Target, the bacterial ribonuclease E inhibitor RraB: MQSSLERVLALFVRMTADGWDTAAPLTWAFYFVNSRKAPLLKIGAVLKDHRYTAGSLYQSEDGAWVLQVTKTEALTAENLHRRNQAFNDLAEHCGCELYDGWDVGKAKE

Starting binder, a nanobody (VHH) numbered sequentially along the chain: EVQLVESGGGLVQPGGSLRLSCAASGFTISNSAMAWFRQAPGKEREFVAESARPGQTLYGASVVGRFTMSRDDSKNTVYLQMNSLRAEDTAVYYCAAGRGYNPGAEFRYWGQGTLVTVSS

Structure prediction before any mutation:
């Protein structure tokens, strides 16, 4: 996934305009996609050791496997951009075809 | 087969307006993040706008307040309304689609682009 700091900054501006507290912990989701399950299991094992929660592992309609992992934390736009770069490296290291980006939601209480 | 076809580019004077269209086929845009990018000669591709479900729209800092992105799901088409155009807006404009509809989705599909020239 090619991360763009400008795109990440635009998200933070929108969240602030919508009344989110972007300095607080939010629940971040990250998506990895592969034709086979095994590389995703390796990613899941690595990220479990770094306090990520495995949100789901499922097969999409096009037959690809998708791993969602989540973590509740406070991130700046620069932190998220660096996380995206690190997850591209993790995907490559584990033989995963694609780190497919992120999503965000408010933290559950 | 997924295809994105941009249209509406052309020559326009500074201060003018253009509306770009991007017709999608081979998938339903309601399930995808859709975006506009642009590339001027000799420059890297620049983020312009993104619309992800549930309908929130993000804009690049250079275009916010002047450009508006919209969708028409019944026509499987996205639009970019460009107002108050400047010479710096001259570029090839590309439509892009993500695999999913999350705001951080990777853009897997790209159109061929439409040229916008802003000149006296």
């Amino acid at each position: 996934m090619q991360s763009s700091l400008e795109r990440v900054l635009a998200l933070f501006v929108r969240m602030t305009a919508d009344g989110w507290d972007t300095a607080a912990p939010l629940t971040w989701a990250f998506y990895f996609v592969n034709s086979r399950k095994a590389p995703l299991l390796k990613i899941g094992a690595v990220l479990k050791d770094h306090r990520y929660t495995a949100g789901s592992l499922y097969q999409s309609e096009d037959g690809a496997w998708v791993l969602q992992v989540t973590k509740t934390e406070a991130l700046t736009a620069e932190n998220l951009h660096r996380r995206n770069q690190a997850f591209n490296d993790l995907a490559e290291h584990c033989g995963c075809e694609l780190y497919d980006g992120w999503d965000v939601g408010k933290a559950k209480e | 087969e997924v295809q994105l076809v941009e249209s509406g580019g052309g020559l326009v004077q500074p201060g003018g307006s253009l509306r770009l269209s991007c017709a999608a086929s081979g998938f339903t845009i309601s399930n995808s993040a859709m975006a506009w990018f642009r590339q001027a000669p000799g420059k890297e591709r620049e983020f312009v706008a993104e619309s992800a479900r549930p309908g929130q729209t993000l804009y690049g800092a250079s275009v916010v307040g002047r450009f508006t992105m919209s969708r028409d799901d019944s026509k499987n088409t996205v639009y970019l309304q460009m107002n108050s155009l400047r010479a710096e807006d001259t570029a090839v404009y590309y439509c892009a689609a993500g695999r999913g509809y999350n705001p951080g989705a990777e853009f897997r599909y790209w159109g061929q682009g439409t040229l916008v020239t802003v000149s006296s």

The structures and the changes in binding described here all come from computer models scoring predicted interfaces; none has been measured.

## Design 1: Y59V/G104V

Q: The starting nanobody is the first best design so far. Its Y59, in CDR2, only grazes the target's A10. Its G104, in CDR3, pairs backbone to backbone with the target's W102 through a hydrogen bond. Identify the predicted impact of Y59V/G104V on the binding strength of this binder.

A: Predicted binding strength decreases, so the starting nanobody remains the best. The model finds no reliable placement for either valine. A likely reason is that glycine has no side chain, and valine adds bulk where the two backbones meet.

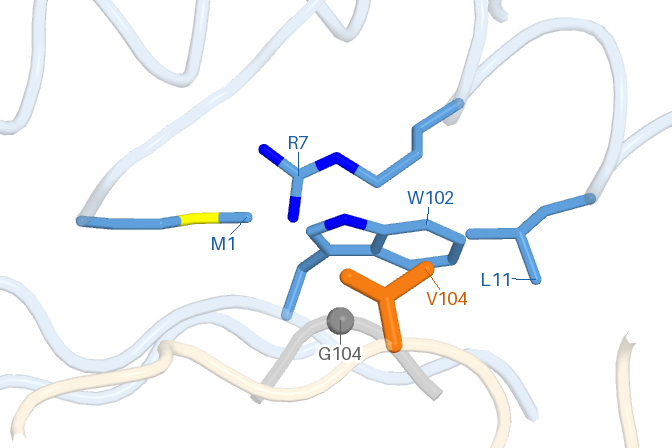
Close-up of G104V, with the old side chain in gray, the new one in orange and the target's M1, R7, L11 and W102 in blue. Only one of the repeated predictions is pictured each time, with dashes for its possible hydrogen bonds; the discussion ignores those that don't recur across predictions.

## Design 2: L58A/N102Y

Q: In CDR2, L58 lies against the target's A10, L11 and R14. In CDR3, the side chain of N102 hydrogen-bonds to the backbone of the target's W102 and rests on D103. Is the binder predicted to bind the target better with L58A/N102Y?

A: No, worse, and neither mutation is kept. Neither new residue settles into a trustworthy position. Losing the asparagine's hydrogen bond may be part of the cost, but the pair cannot show which mutation matters more.

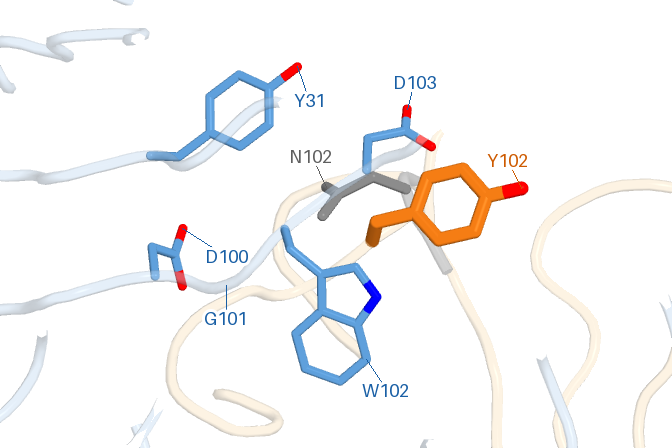
Close-up of N102Y, laid onto the earlier design's pose, with the target's Y31, D100, G101, W102 and D103.

## Design 3: N102L/A105L

Q: N102 is tested again, still bonded to the backbone of the target's W102. A105, also in CDR3, makes a hydrogen bond to the target's R7 through its own backbone. Does N102L/A105L leave the predicted binding affinity of the binder intact?

A: No, predicted affinity drops, and the starting nanobody stays in place. The new contacts cannot be read with confidence. Leucine's side chain cannot hydrogen-bond, so the link from position 102 to W102 is probably lost.

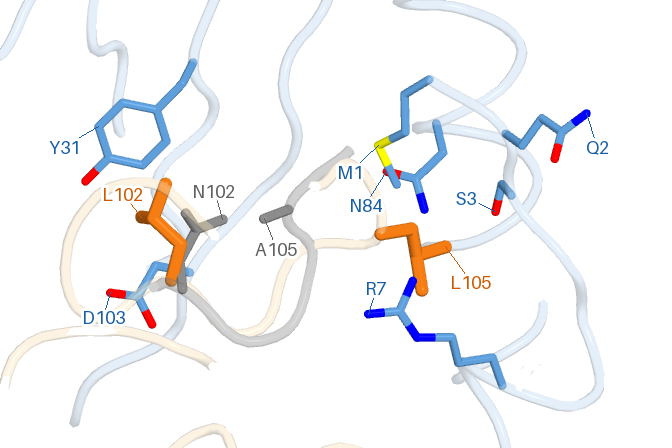
Close-up of N102L and A105L, with the target's M1, Q2, S3, R7, Y31, N84 and D103.

## Design 4: T57P/R99E

Q: T57, in CDR2, makes only slight contact with the target's R14. R99, in CDR3, forms a salt bridge with the target's D62 and lies against V33. Identify the predicted impact of T57P/R99E on the binding strength of this binder.

A: Predicted binding strength decreases, and both mutations are dropped. The model gives no dependable picture of either new residue. R99E probably hurts by reversing the charge, which sets a negative side chain near the negative D62.

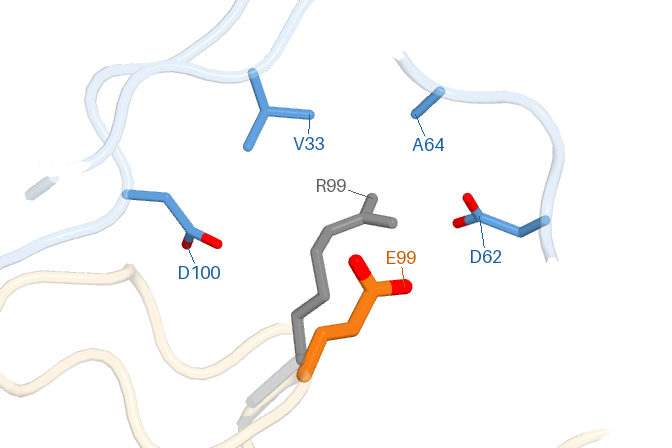
Close-up of R99E, laid onto the earlier design's pose, with the target's V33, D62, A64 and D100.

## Design 5: L58F/R99G

Q: L58 covers the target's A10, L11 and R14, while R99 holds D62 by charge. Is the binder predicted to bind the target better with L58F/R99G?

A: No, worse, so the best design so far is still the starting one. Neither replacement has a clear modelled position. Glycine has no charge to offer D62, which may explain part of the loss; the effect of L58F alone stays unknown.

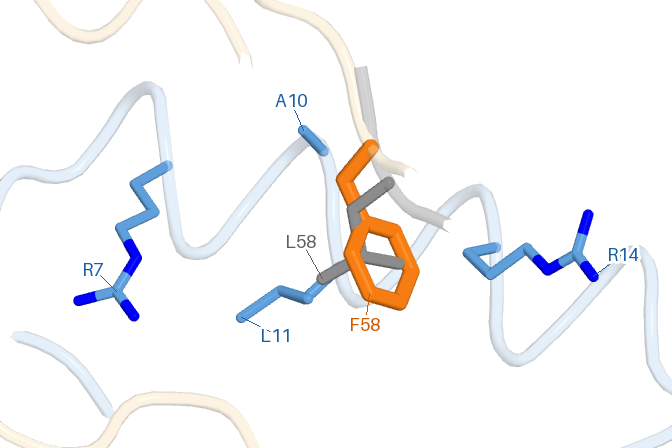
Close-up of L58F, with the target's R7, A10, L11 and R14.

## Design 6: A52I/E106H

Q: A52, in CDR2, has no lasting contact with the target. E106, in CDR3, rests on the target's M1 and D100, and its side chain hydrogen-bonds to the backbone of Q2. Does A52I/E106H leave the predicted binding affinity of the binder intact?

A: No, predicted affinity actually increases, and both mutations carry forward. I52 still has no lasting contact. H106 touches the target's M1, L98 and D100 and gains a backbone-to-backbone hydrogen bond with D100. Removing a negative charge from beside D100 may help, though the two mutations are not separated.

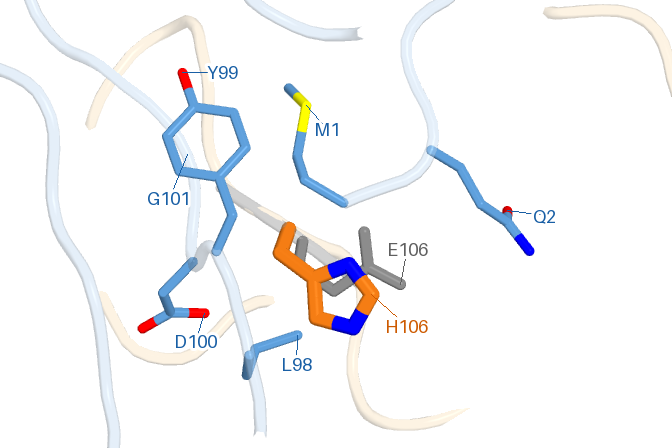
Close-up of E106H, with the target's M1, Q2, L98, Y99, D100 and G101.

## Design 7: N102S/G104N

Q: The best design so far now carries I52 and H106. Its N102 bonds to the backbone of the target's W102 and rests on D103, and G104 pairs with W102 backbone to backbone. Identify the predicted impact of N102S/G104N on the binding strength of this binder.

A: Predicted binding strength decreases by a large margin, and the best design is unchanged. Neither new residue can be placed with confidence. The side chain added at 104 may crowd the close backbone pairing.

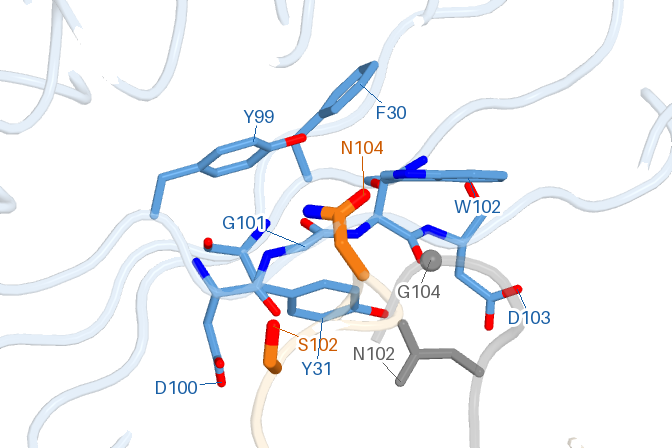
Close-up of N102S and G104N, laid onto the earlier design's pose, with the target's A29, F30, Y31, Y99, D100, G101, W102 and D103.

## Design 8: N102H/A105L

Q: N102 keeps its contacts with the target's W102 and D103, and A105 its backbone hydrogen bond to R7. Is the binder predicted to bind the target better with N102H/A105L?

A: No, far worse, and the pair is discarded. The model leaves both positions unresolved. Leucine is much larger than alanine, and that added size near R7 may be unwelcome.

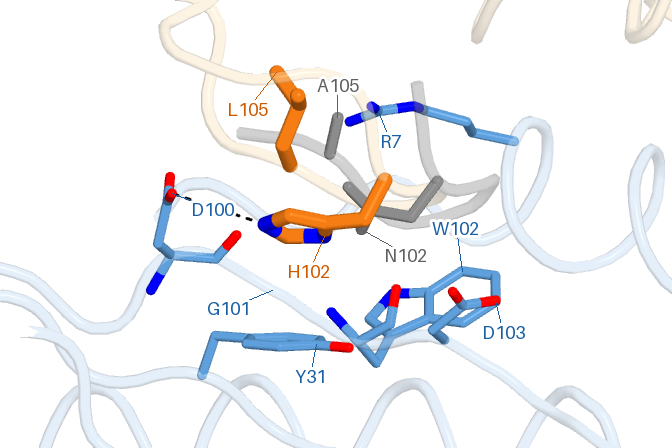
Close-up of N102H and A105L, with the target's R7, Y31, D100, G101, W102 and D103.

## Design 9: E50W/Y59V

Q: E50, in CDR2, forms a salt bridge with the target's R7, and Y59 grazes A10. Does E50W/Y59V leave the predicted binding affinity of the binder intact?

A: No, predicted affinity drops sharply, and the earlier best stands. No firm contacts emerge for W50 or V59. Tryptophan carries no charge, so the attraction to the positive R7 is probably lost.

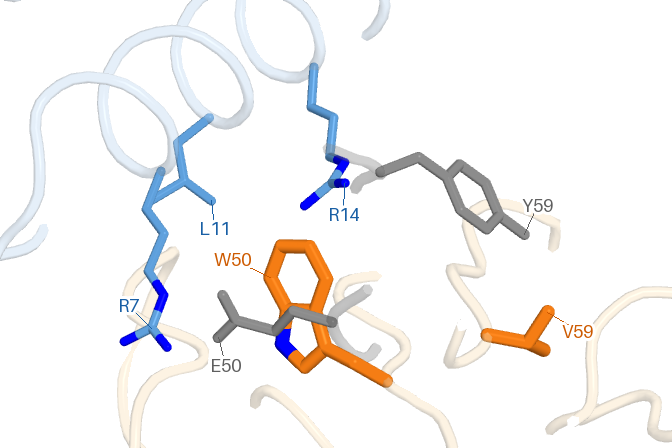
Close-up of E50W and Y59V, with the target's R7, L11 and R14.

## Design 10: N102H/A105K

Q: N102H returns with a different partner. N102 bonds to the backbone of the target's W102 and rests on D103; A105 bonds to R7 through its backbone. Identify the predicted impact of N102H/A105K on the binding strength of this binder.

A: Predicted binding strength decreases, so neither mutation is retained. This time the contacts can be read: H102 hydrogen-bonds to the target's D103 and rests on it, and K105 forms a salt bridge with D100. The earlier bonds to W102 and R7 are gone, as is one from the backbone of the nanobody's G55 to R14. These losses may outweigh the gains, but the contacts don't settle it.

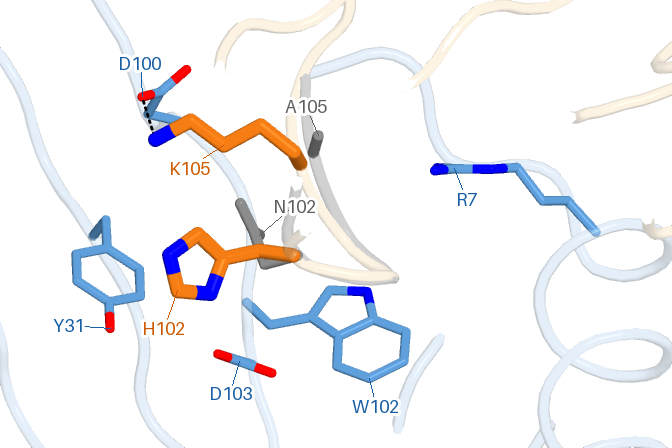
Close-up of N102H and A105K, with the target's R7, Y31, D100, W102 and D103.

## Design 11: N102L/P103D

Q: N102 holds its place by the target's W102 and D103. Next to it in CDR3, P103 lies against L11, W102 and D103, and its backbone hydrogen-bonds to R7. Is the binder predicted to bind the target better with N102L/P103D?

A: No, far worse, and the best design stays as it was. Neither new side chain has a believable resting place. D103 of the nanobody would bring a negative charge close to the target's own D103, a likely source of repulsion.

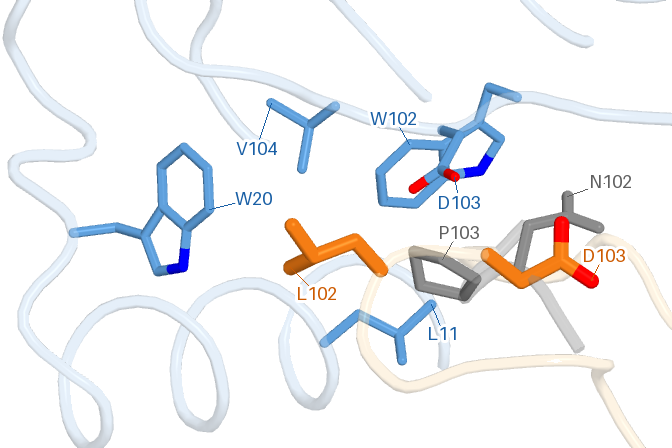
Close-up of N102L and P103D, with the target's L11, W20, W102, D103 and V104.

## Design 12: L58E/G104T

Q: L58 rests on the target's A10, L11 and R14, and G104 pairs with the backbone of W102. Does L58E/G104T leave the predicted binding affinity of the binder intact?

A: No, predicted affinity drops by a large amount, and both mutations are left behind. The modelled contacts are too uncertain to describe. Threonine again puts a side chain where glycine has none, which may be one cause.

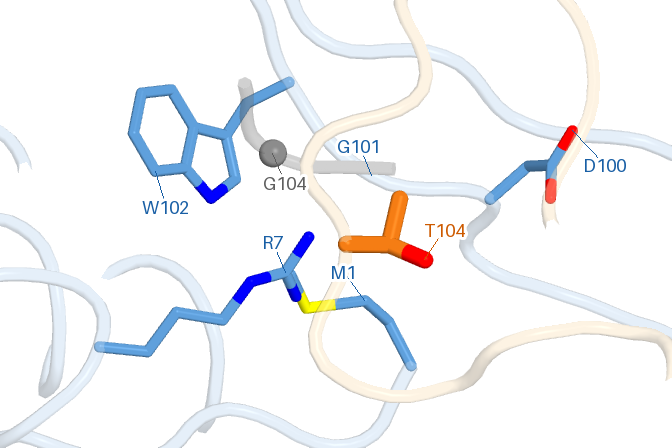
Close-up of G104T, laid onto the earlier design's pose, with the target's M1, R7, D100, G101 and W102.

## Design 13: E50D/G104P

Q: E50 bridges to the target's R7, and G104 shares its backbone hydrogen bond with W102. Identify the predicted impact of E50D/G104P on the binding strength of this binder.

A: Predicted binding strength decreases greatly, and the best design so far holds. Neither residue is placed reliably. E50D keeps the negative charge, so charge alone does not explain the loss; proline's bulk at 104 is one possible reason.

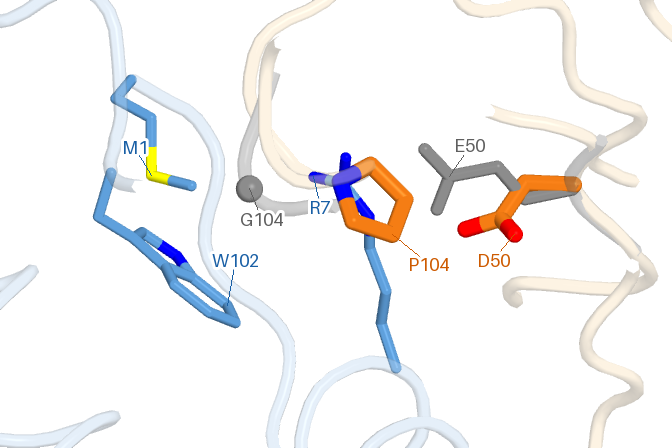
Close-up of E50D and G104P, laid onto the earlier design's pose, with the target's M1, R7 and W102.

## Design 14: P103E/F107E

Q: P103 touches the target's L11, W102 and D103 and bonds to R7 through its backbone. F107, near the end of CDR3, lies against R7. Is the binder predicted to bind the target better with P103E/F107E?

A: No, far worse, and both mutations are abandoned. The model commits to no clear arrangement for either glutamate. At 103, a negative side chain would probably be repelled by the target's D103.

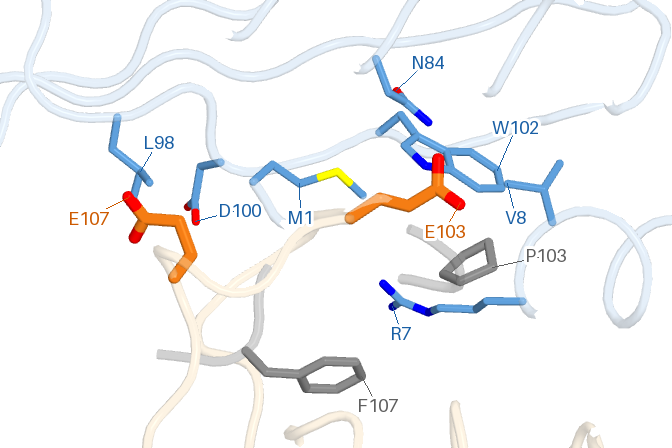
Close-up of P103E and F107E, laid onto the earlier design's pose, with the target's M1, R7, V8, N84, L98, D100 and W102.

## Design 15: G104Q/H106V

Q: G104 pairs with the target's W102. H106, carried since design 6, touches M1, L98 and D100 and bonds to D100 backbone to backbone. Does G104Q/H106V leave the predicted binding affinity of the binder intact?

A: No, predicted affinity falls steeply, and H106 stays in the best design. Where the new side chains would sit is unclear. Glutamine's size at 104 may be the problem, but H106V cannot be judged separately.

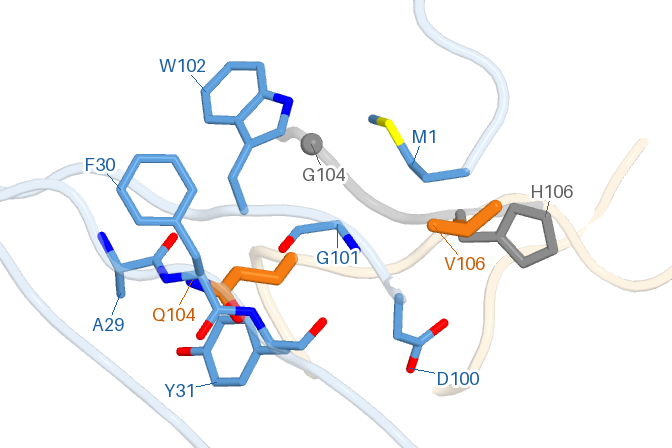
Close-up of G104Q and H106V, laid onto the earlier design's pose, with the target's M1, A29, F30, Y31, D100, G101 and W102.

## Design 16: P103I/H106G

Q: The same P103 and H106 contacts are in play: the first with the target's L11, W102, D103 and R7, the second with M1, L98 and D100. Identify the predicted impact of P103I/H106G on the binding strength of this binder.

A: Predicted binding strength increases, and both mutations carry forward alongside I52. I103 rests on the target's M15 and W102, and its backbone bonds to D103. G106 keeps only the backbone pairing with D100. Elsewhere, the nanobody's Q56 gains a hydrogen bond to R14, while R99 loses its salt bridge with D62. Greasy isoleucine suits M15 and W102, a plausible part of the gain.

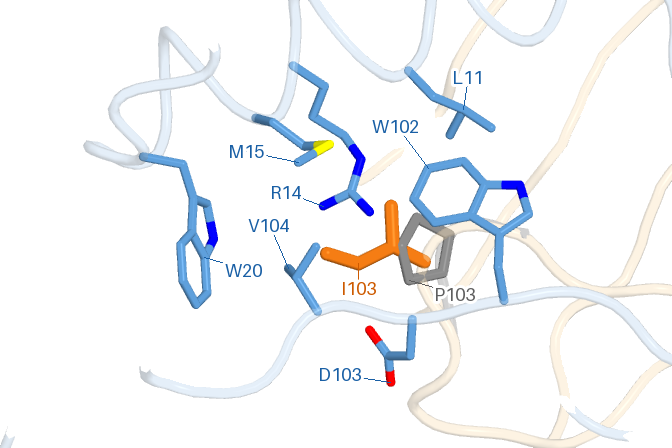
Close-up of P103I, with the target's L11, R14, M15, W20, W102, D103 and V104.

## Design 17: Q56E/L58A

Q: In the new best design, Q56, in CDR2, hydrogen-bonds to the target's R14, and L58 lies against L11 and R14. Is the binder predicted to bind the target better with Q56E/L58A?

A: Yes, better, and both mutations are kept. A58 now touches the target's A10, and the nanobody's I52 reaches L11. The smaller alanine may leave room for I52. E56 sits near the target's D18, a like charge, so its contacts do not explain the gain.

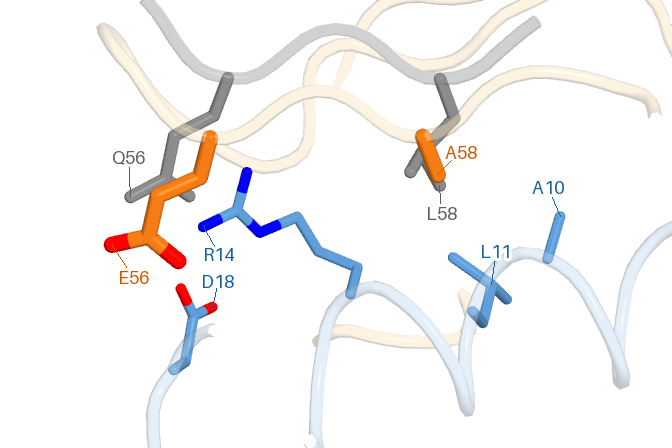
Close-up of Q56E and L58A, with the target's A10, L11, R14 and D18.

## Design 18: G100Y/F107L

Q: G100, in CDR3, has no lasting contact with the target, and F107 lies against R7. Does G100Y/F107L leave the predicted binding affinity of the binder intact?

A: No, predicted affinity drops, and the design with E56 and A58 remains the best. Y100 only brushes the target's S60, V66 and D100, while L107 still rests on R7. The nanobody's R108 loses its salt bridge with D62, which may account for some of the loss.

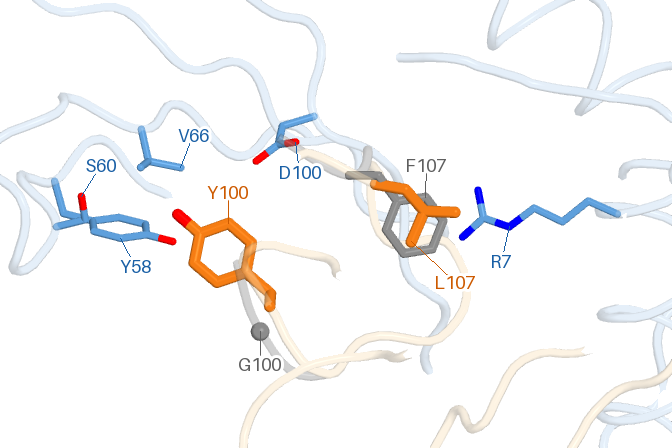
Close-up of G100Y and F107L, with the target's R7, Y58, S60, V66 and D100.

## Design 19: T57I/G104L

Q: T57 lightly touches the target's R14, and G104 still pairs with W102 backbone to backbone. Identify the predicted impact of T57I/G104L on the binding strength of this binder.

A: Predicted binding strength decreases by a wide margin, and neither mutation is adopted. The model offers no convincing position for either residue. Leucine's bulk at 104 is a likely difficulty.

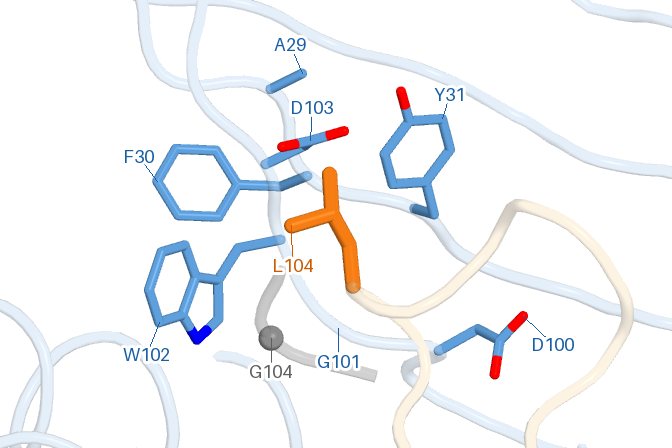
Close-up of G104L, laid onto the earlier design's pose, with the target's A29, F30, Y31, D100, G101, W102 and D103.

## The best design overall

The best design is the one reached with Q56E/L58A. Relative to the start it carries A52I, Q56E, L58A, P103I and E106G, and it is predicted to bind far better, with moderate confidence in the modelled interface.

Final binder: EVQLVESGGGLVQPGGSLRLSCAASGFTISNSAMAWFRQAPGKEREFVAESIRPGETAYGASVVGRFTMSRDDSKNTVYLQMNSLRAEDTAVYYCAAGRGYNIGAGFRYWGQGTLVTVSS

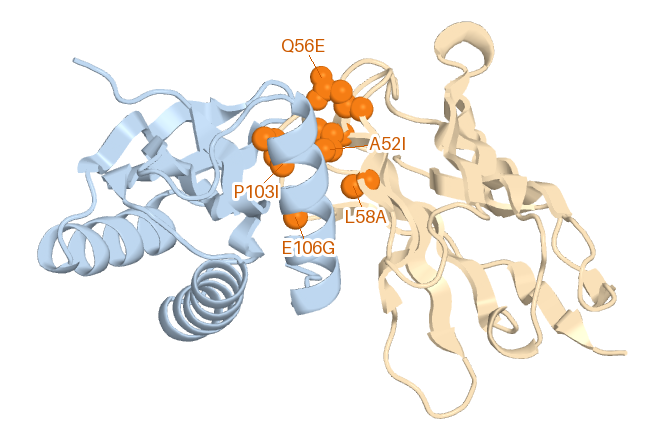
The whole final complex, with the target in pale blue, the binder in pale orange and the side chains that differ from the start as orange spheres.

## What this target wants from a binder

The predictions favor a CDR3 that meets the target's W102 closely. Position 104 of the nanobody is best left as glycine: valine, asparagine, threonine, proline, glutamine and leucine all fare worse there, though always alongside a second mutation. Position 102 favors asparagine, whose side chain bonds to the target's backbone; tyrosine, leucine, serine and histidine all sit in losing pairs. Small alanine is favored at 105 over leucine or lysine.

Position 103 seems to want a greasy side chain against M15 and W102, and negative ones there are best avoided near the target's D103. At 106, glycine arrives in an improving pair, so its own share is unproven. Phenylalanine at 107 is the safer choice over glutamate or leucine.

Charge should complement the target. Arginine at 99 and 108 faces the acidic D62, and glutamate at 50 faces R7. Swapping R99 for glutamate or glycine, or E50 for tryptophan or aspartate, goes with weaker predicted binding.

On the helix side, isoleucine at 52 comes to rest on L11 and R14 in the final design. Position 58 depends on its surroundings: alanine appears in a losing pair early and a winning pair later, once other changes are in place. Glutamate at 56 is kept, but its benefit remains unexplained.